The target is ribosomal RNA large subunit methyltransferase H from a Myxococcales bacterium.

Target sequence: MKALVLSTARLREASLIERFDYYAKLLRNRLPIEFTQLKKGITARHIPKGWHTVALDEGGRQLSSVEMSRKVSEWMNKGLGGVVFLVGAADGLSAEERALADETISLSRMTLPHQFCFVLVAEQLYRATSILRGEAYHRE

Starting binder sequence: NDDDDGGPPDEAELQKYLDKLAKYLRKKAPEMTDEQVEEMRDRFYHIPKPSKRFFKLFKKWLDEATQ

Predicted starting complex, target first:
């Protein structure tokens, strides 16, 4: 199973790209993750067939890392090709973009800068897969 | 320039900003449990390490968000 982050947000900061790449390397043999930056809105054509699609939005359900690990396990048990995370720009996801998603979750109840969301998704998936593997990263 | 080489942030300053983050979360998201706040604090502890550059962006954001 693979993960994809789709966004119209501009990821400009080298340190944020470096932090995403750090977690992407750690995920390579667990849940390979990539991101795609789009110039225009996100449409159905950008979503691989049969992939589960998650909107990231402040109003979504906030999951603990344990709850996220259970979601990852459920997605893997369904035999999905992958999971797509939709990340909006500064104005958030449009109604049309949110309608593409199978569910909506929140990384936190605070308004985060959109550029941090790339790194936070990758970190959350690394933490979730570490829980599933019984590894120490999360344990505190 | 040495301060921007991408090495680890100062531990005391990092802890100060993690405490600031926890206070911010309790104010903005009162429905979060203490466990959820501590988990978020732990996530931001791991993400900046070993990167002063990431930490600089985190500080800027949190200072602006808490004005």
């Amino acid at each position: 199973m693979k993960a994809l982050v789709l966004s119209t947000a501009r990821l400009r900061e080298a340190s944020l790209i470096e932090r995403f790449d750090y977690y992407a390397k750690l995920l390579r043999n667990r849940l390979p993750i990539e991101f795609t930056q789009l110039k225009k809105g996100i449409t159905a054509r950008h979503i691989p067939k049969g992939w589960h699609t998650v909107a990231l939005d402040e109003g979504g359900r906030q999951l603990s890392s344990v709850e996220m690990s259970r979601k990852v396990s459920e997605w893997m048990n369904k035999g999905l090709g992958g999971v797509v995370f939709l990340v909006g720009a500064a104005d958030g996801l449009s109604a049309e973009e949110r309608a593409l998603a199978d569910e909506t979750i929140s990384l936190s109840r605070m308004t985060l800068p959109h550029q941090f969301c790339f790194v936070l998704v990758a970190e959350q998936l690394y933490r979730a897969t570490s829980i599933l593997r019984g590894e120490a990263y999360h344990r505190e | 320039n040495d301060d921007d080489d991408g090495g680890p942030p100062d531990e005391a300053e990092l802890q100060k900003y993690l405490d600031k983050l926890a206070k911010y979360l309790r104010k903005k998201a009162p429905e979060m449990t203490d466990e959820q706040v501590e988990e978020m604090r732990d996530r931001f502890y791991h993400i900046p390490k070993p990167s002063k550059r990431f930490f600089k962006l985190f500080k800027k954001w949190l200072d602006e968000a808490t004005q």

All structures and outcomes here are computed predictions, with no binding measurements behind them.

The binder's F44, in helix 2, packs against the target's M110 and L120, and its F54, in helix 3, against L16, R19 and F116. What do F44A and F54Y do together?

The predicted effect is strongly negative, and the model cannot place the mutant reliably. Alanine removes a large hydrophobic ring and tyrosine adds a polar hydroxyl, so either could be responsible. The starting binder remains the working design, and changes only when a mutant improves on it.

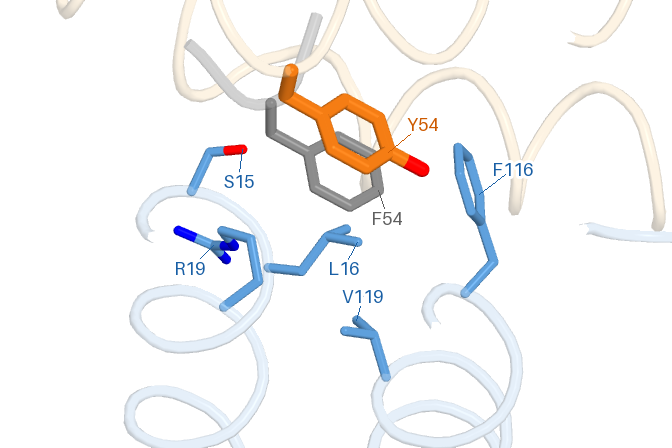
F54Y beside the target's L16, R19 and F116, with the old side chain in gray, the new one in orange and target residues in blue. These views use one predicted model apiece and draw its polar contacts as dashes; only those that persist from model to model count as bonds in the text.

In a binder loop, E31 forms a salt bridge with the target's R109. In helix 2, R43 pairs with E123 and hydrogen-bonds to Q124 and the L120 backbone, while K49's backbone bonds to R19. How does a mutant with E31R, R43Y and K49V fare?

It is far less likely to bind, by the model, and has no dependable pose. Removing both salt bridges and putting a positive charge near R109 could explain this.

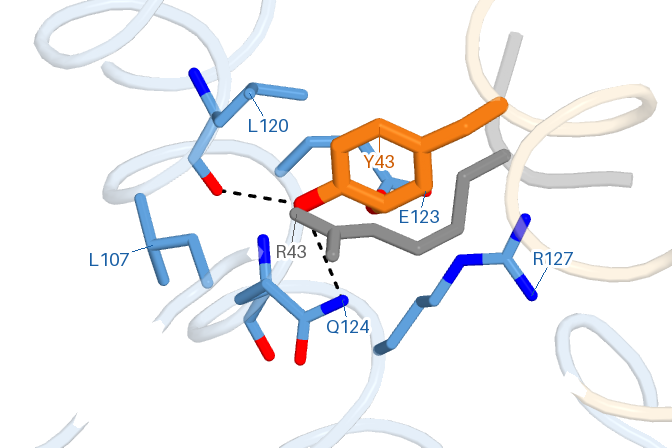
R43Y with the target's L120, E123, Q124 and R127.

What happens with F54Y alone, at the binder position that rests on the target's L16, R19 and F116?

The modelled interaction gets weaker. Y54 only grazes F116, and the binder's F44 shifts from L120 to F116. The largely nonpolar patch probably accommodates the hydroxyl poorly.

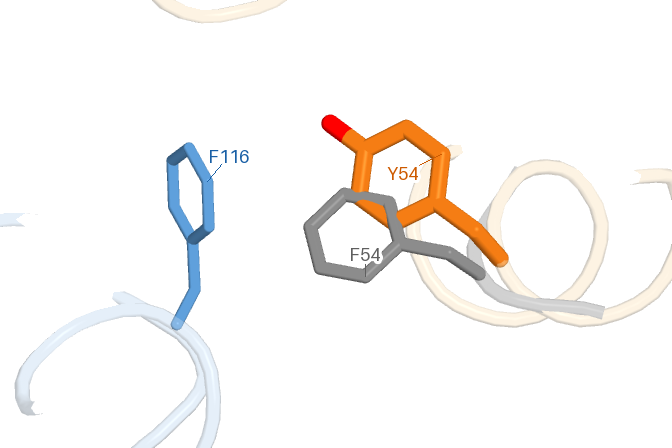
F54Y near the target's F116, with the old binder laid onto the new pose.

The binder's D42, in helix 2, forms a salt bridge with the target's R127, and K49 bonds to R19 through its backbone. What follows from D42E and K49Q?

The pair is predicted to diminish binding. E42 keeps the salt bridge, but Q49 has no lasting contact and the binder's H46 leaves the target's Y137. Preserving the charge pair apparently does not guarantee the fit around it.

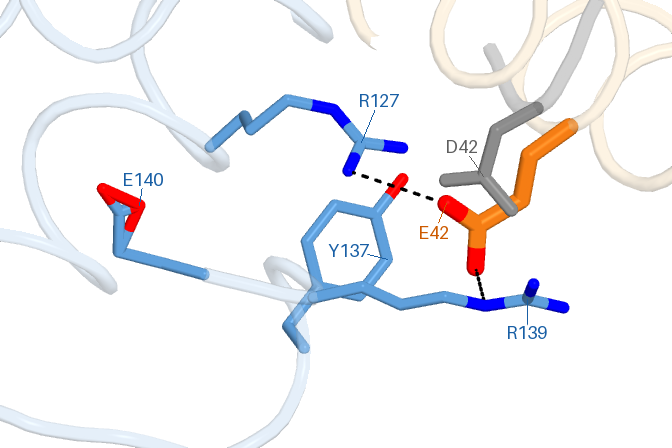
D42E with the target's R127, Y137 and R139.

The binder's R43 pairs with the target's E123, and F54 covers L16, R19 and F116. Do R43E and F54L help or hurt?

The predicted effect is negative. E43 still bonds to Q124 but now faces a like charge in E123, while L54 touches S15, L16 and R19 and misses F116. Repulsion and lost aromatic packing may both contribute.

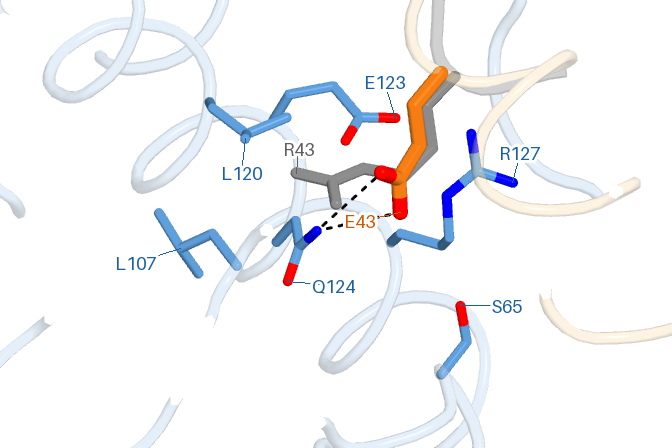
R43E with the target's E123, Q124 and R127.

The binder's R43 also lies near the target's positive R127, and loop residues P50 and S51 just brush R19. What about R43H, P50N and S51A?

Predicted binding is essentially unchanged, so the working design stays. H43 hydrogen-bonds to E123 and R127, A51 packs on R19, and N50 still only brushes it. Histidine may make up for the lost salt bridge by bonding to both charged neighbours.

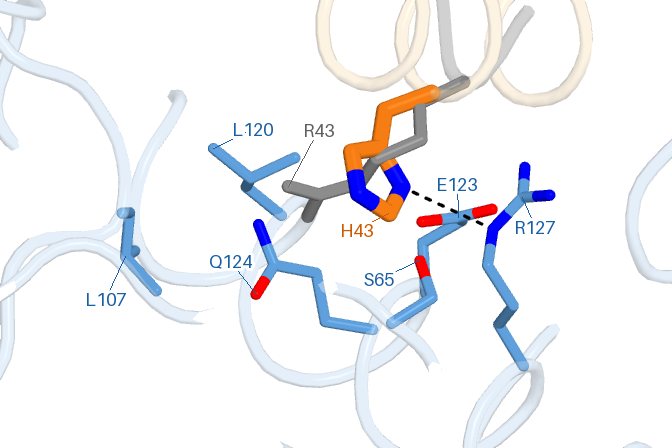
R43H with the target's E123, Q124 and R127.

The binder's E31 and D42 pair with the target's R109 and R127, respectively. How does the model respond to E31D and D42F?

The modelled interaction weakens. D31 keeps its salt bridge but no longer packs on R109, and F42 merely lies against R127. The binder's R43 also loses E123. Nonpolar contact seems a poor replacement for charge pairing here.

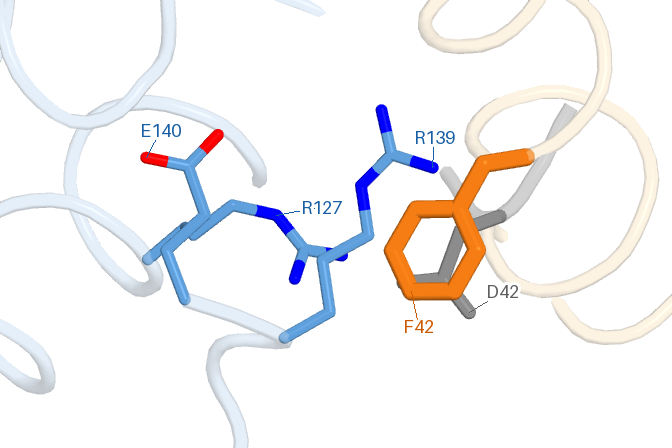
D42F with the target's R127, R139 and E140.

Binder loop residues A29 and E31 touch the target's R109, while L57, in helix 3, packs on E13, L16 and F116. What is expected of A29K, E31I and L57E?

They are predicted to diminish binding sharply, leaving no trustworthy pose. Each has a plausible cost: lysine brings a like charge toward R109, isoleucine removes a salt bridge, and glutamate puts an acid against hydrophobic residues and E13.

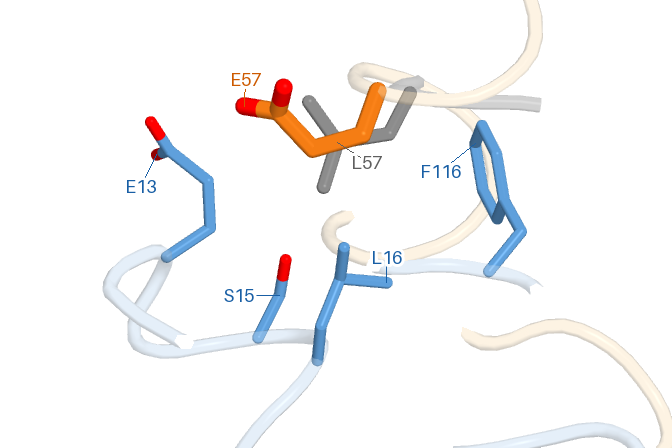
L57E with the target's E13, L16 and F116.

The binder's L21, in helix 1, packs on the target's M110, R43 pairs with E123, and P50 skims R19. What comes of L21F, R43H and P50N?

This mutant is more likely to bind, by the model, and becomes the working design. F21 packs on L112, as does F44, which leaves M110. H43 hydrogen-bonds to E123, Q124 and R127, although E31 loses its salt bridge. Since R43H and P50N were neutral alongside S51A, better hydrophobic filling by F21 is a reasonable explanation, but that substitution was not isolated.

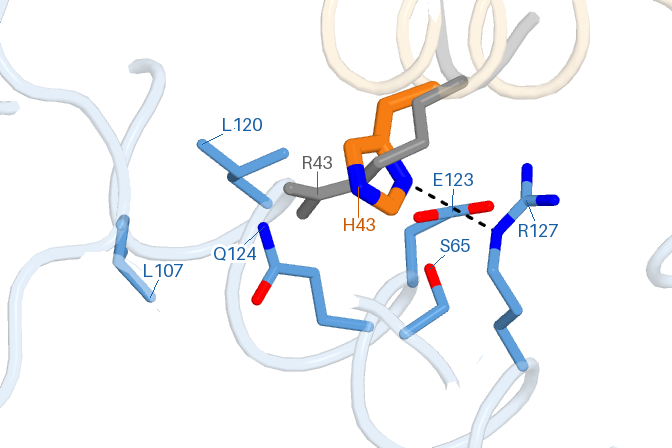
R43H with the target's L120, E123, Q124 and R127.

The binder's L25, in helix 1, touches the target's M110. H46, in helix 2, packs on Y137 and bonds to Y23 through its backbone, and F54 sits on L16, R19 and F116. What do L25V, H46F and F54W do?

The modelled interaction gets much weaker. V25 and W54 keep the same partners, while F46 loses the Y23 bond and spreads over R127, Y137, H138 and R139. The contacts do not readily explain so large a drop.

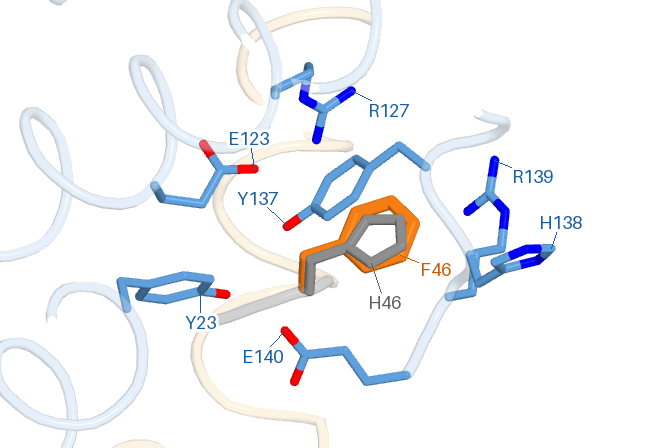
H46F with the target's Y23, R127, Y137, H138 and R139.

G6, in the binder's N-terminal loop, has no regular partner, and S51 packs on the target's R19. How do G6N and S51G fare?

The predicted effect is positive, and both join the working design. N6 hydrogen-bonds to E18. G51 hardly touches R19, but the backbone of neighbouring N50 now bonds to it, and the binder's K28 reaches M110. The new anchor may help, as may glycine's freedom to let the loop settle.

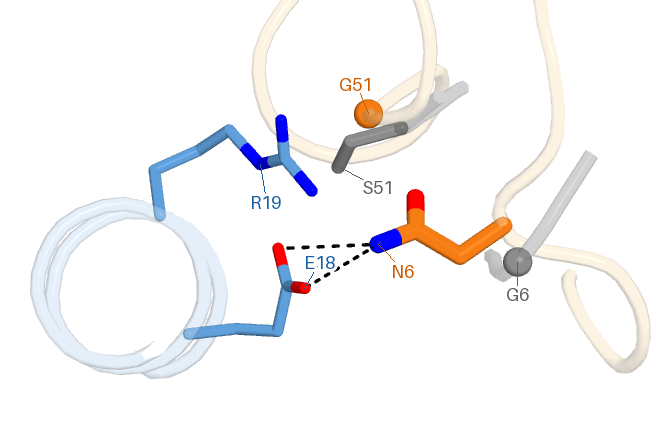
S51G and G6N with the target's E18 and R19.

The binder's H43 bonds to the target's E123, Q124 and R127, F44 packs on L112, F116 and L120, and F54 on L16, R19 and F116. What is the effect of H43L, F44I and F54M?

Binding becomes far less likely, by the model, which settles on no clear pose. Leucine cannot make histidine's side-chain hydrogen bonds, and the aliphatic replacements may fit less well than the flat rings.

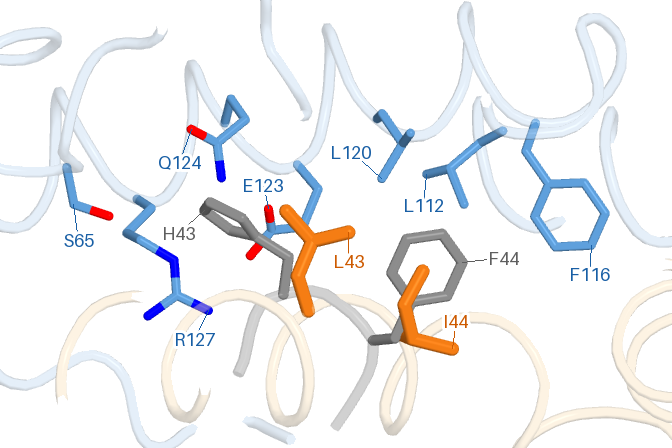
H43L and F44I with the target's L112, F116, L120, E123 and R127.

In binder helix 1, Y24 rests on the target's M110, while F54 spans L16, R19 and F116. What do Y24R and F54V bring?

They are predicted to diminish binding. R24 still touches M110, but V54 reaches only S15 and L16, and the N6 bond to E18 disappears. Valine is probably too short to span the patch, though R24 may share the blame.

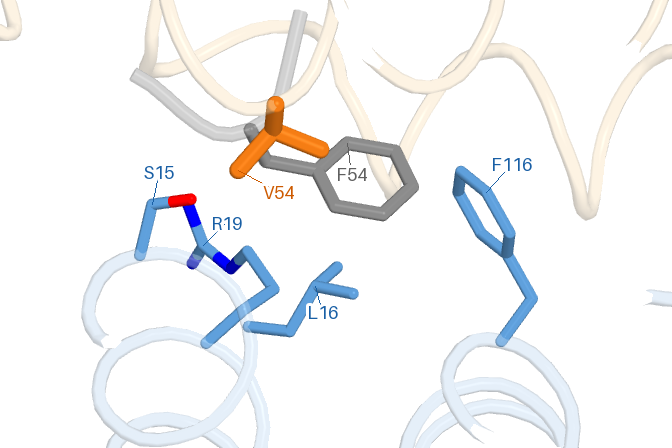
F54V with the target's S15, L16, R19 and F116.

The binder's K49 now has no persistent contact, and R53, in helix 3, only grazes the target's S15. What happens with K49E and R53W?

The predicted effect is strongly negative. Neither position gains a partner, yet the pose shifts, and the binder's K28 and I47 leave M110 and L120, respectively. Local contacts do not explain this, though the altered charge might matter.

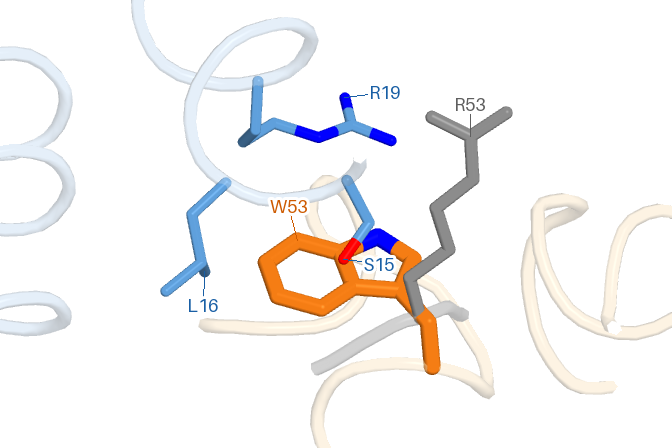
R53W near the target's S15, L16 and R19, with the old binder laid onto the new pose.

The binder's N6 bonds to the target's E18, loop residue P8 has no stable partner, and E39, in helix 2, packs on S64 and hydrogen-bonds to S65. What about N6D, P8K and E39D?

The modelled interaction gets weaker. D6 puts a like charge beside E18, K8 finds no partner, and D39 scarcely touches S64. Aspartate is probably too short to reach S65.

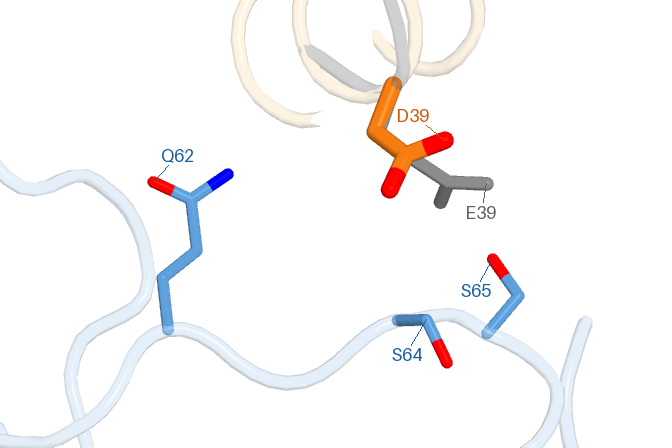
E39D with the target's Q62, S64 and S65.

The binder's M40, in helix 2, packs on the target's S108. What does M40L do alone?

It is predicted to diminish binding greatly, even though L40 keeps S108 and adds L120. The contacts give no clear reason, but branched leucine may fit badly where flexible methionine can adapt.

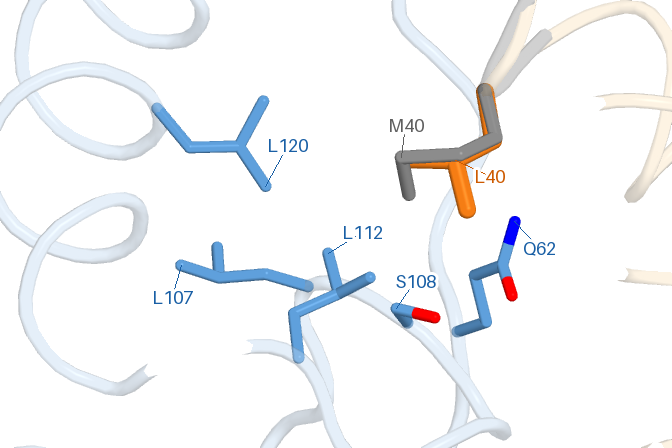
M40L with the target's S108, L112 and L120.

The binder's N6 bonds to the target's E18, K28 in helix 1 touches M110, and F44 lies on L112, F116 and L120. How do N6Q, K28Q and F44N fare?

This mutant is much less likely to bind, by the model, and its placement is uncertain. A small polar amide on a hydrophobic patch makes F44N the likeliest culprit, though it is not tested alone.

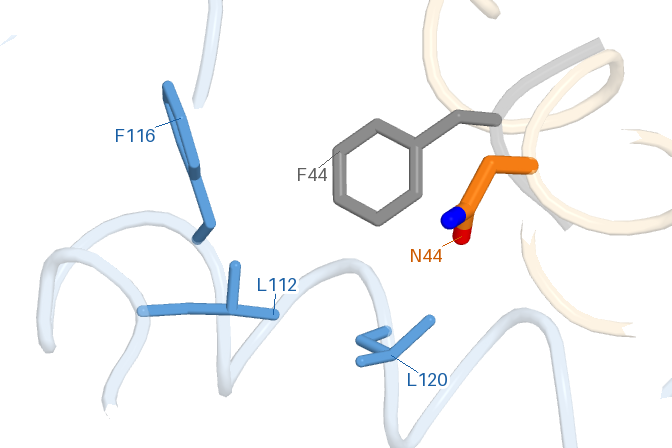
F44N with the target's L112, F116 and L120, the mutant laid onto the earlier design's pose.

The binder's V37, in helix 2, makes no sustained contact with the target. What does V37I change?

The predicted effect is neutral, and the working design keeps valine. I37 also stays clear of the target, which probably explains the tolerance, although the binder's D42 now touches R139.

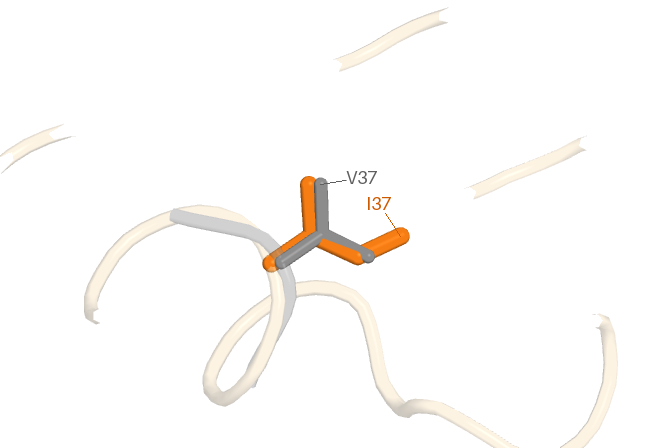
V37I, with no target residue close enough to be drawn.

The binder's P48, also in helix 2, likewise has no steady partner on the target. What follows from P48S?

It is predicted to boost binding and enters the working design. S48 gains no contact, and H43 and I47 even lose their packing on the target's L120, so contacts do not explain the gain. Removing proline's constraint may let the helix sit more comfortably.

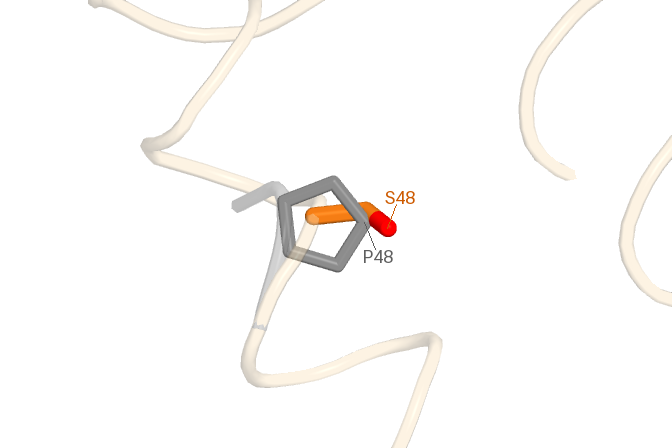
P48S, with no target residue near enough to be drawn.

The best design carries G6N, L21F, R43H, P48S, P50N and S51G. Its modelled interaction is much stronger than the starting binder's, and the interface is predicted with confidence.

Final sequence: NDDDDNGPPDEAELQKYLDKFAKYLRKKAPEMTDEQVEEMRDHFYHISKNGKRFFKLFKKWLDEATQ

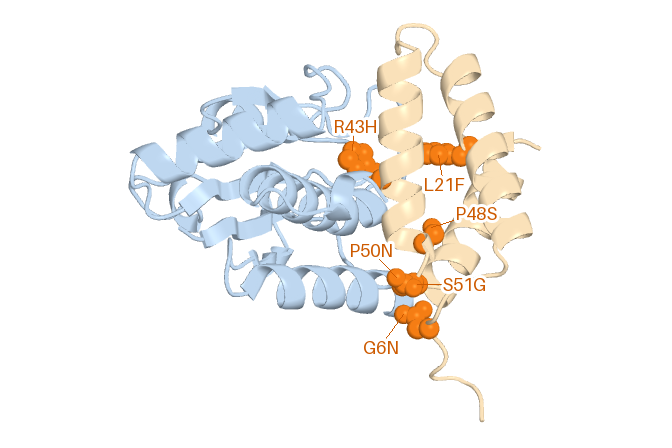
The final complex, with the target in pale blue, the binder in pale orange and side chains that differ from the start as orange spheres.

The predictions favor a hydrophobic centre, with binder F21, F44, F54, L57 and W61 covering the target's L16, L112, P113, F116 and L120. Beside it, Y24 and L25 rest on M110, and I47 on Y23 and V119. Every mutant that replaces F44 or F54 fares worse, though only F54Y is tested alone. Flexible methionine is preferred to leucine at binder position 40.

Around that centre, the predictions favor matched polar groups on the binder: acids at 31 and 42 for the target's R109 and R127, glutamate's reach at 39 for S65, histidine at 43 between E123 and R127, and neutral asparagine at 6 for E18. Backbone bonds from positions 46, 47 and 50 hold the target's Y23 and R19, and serine is preferred to proline at 48. The model argues against polar groups on the hydrophobic patch, acids facing E18 or E123, and assuming that a conservative or non-contacting substitution is harmless.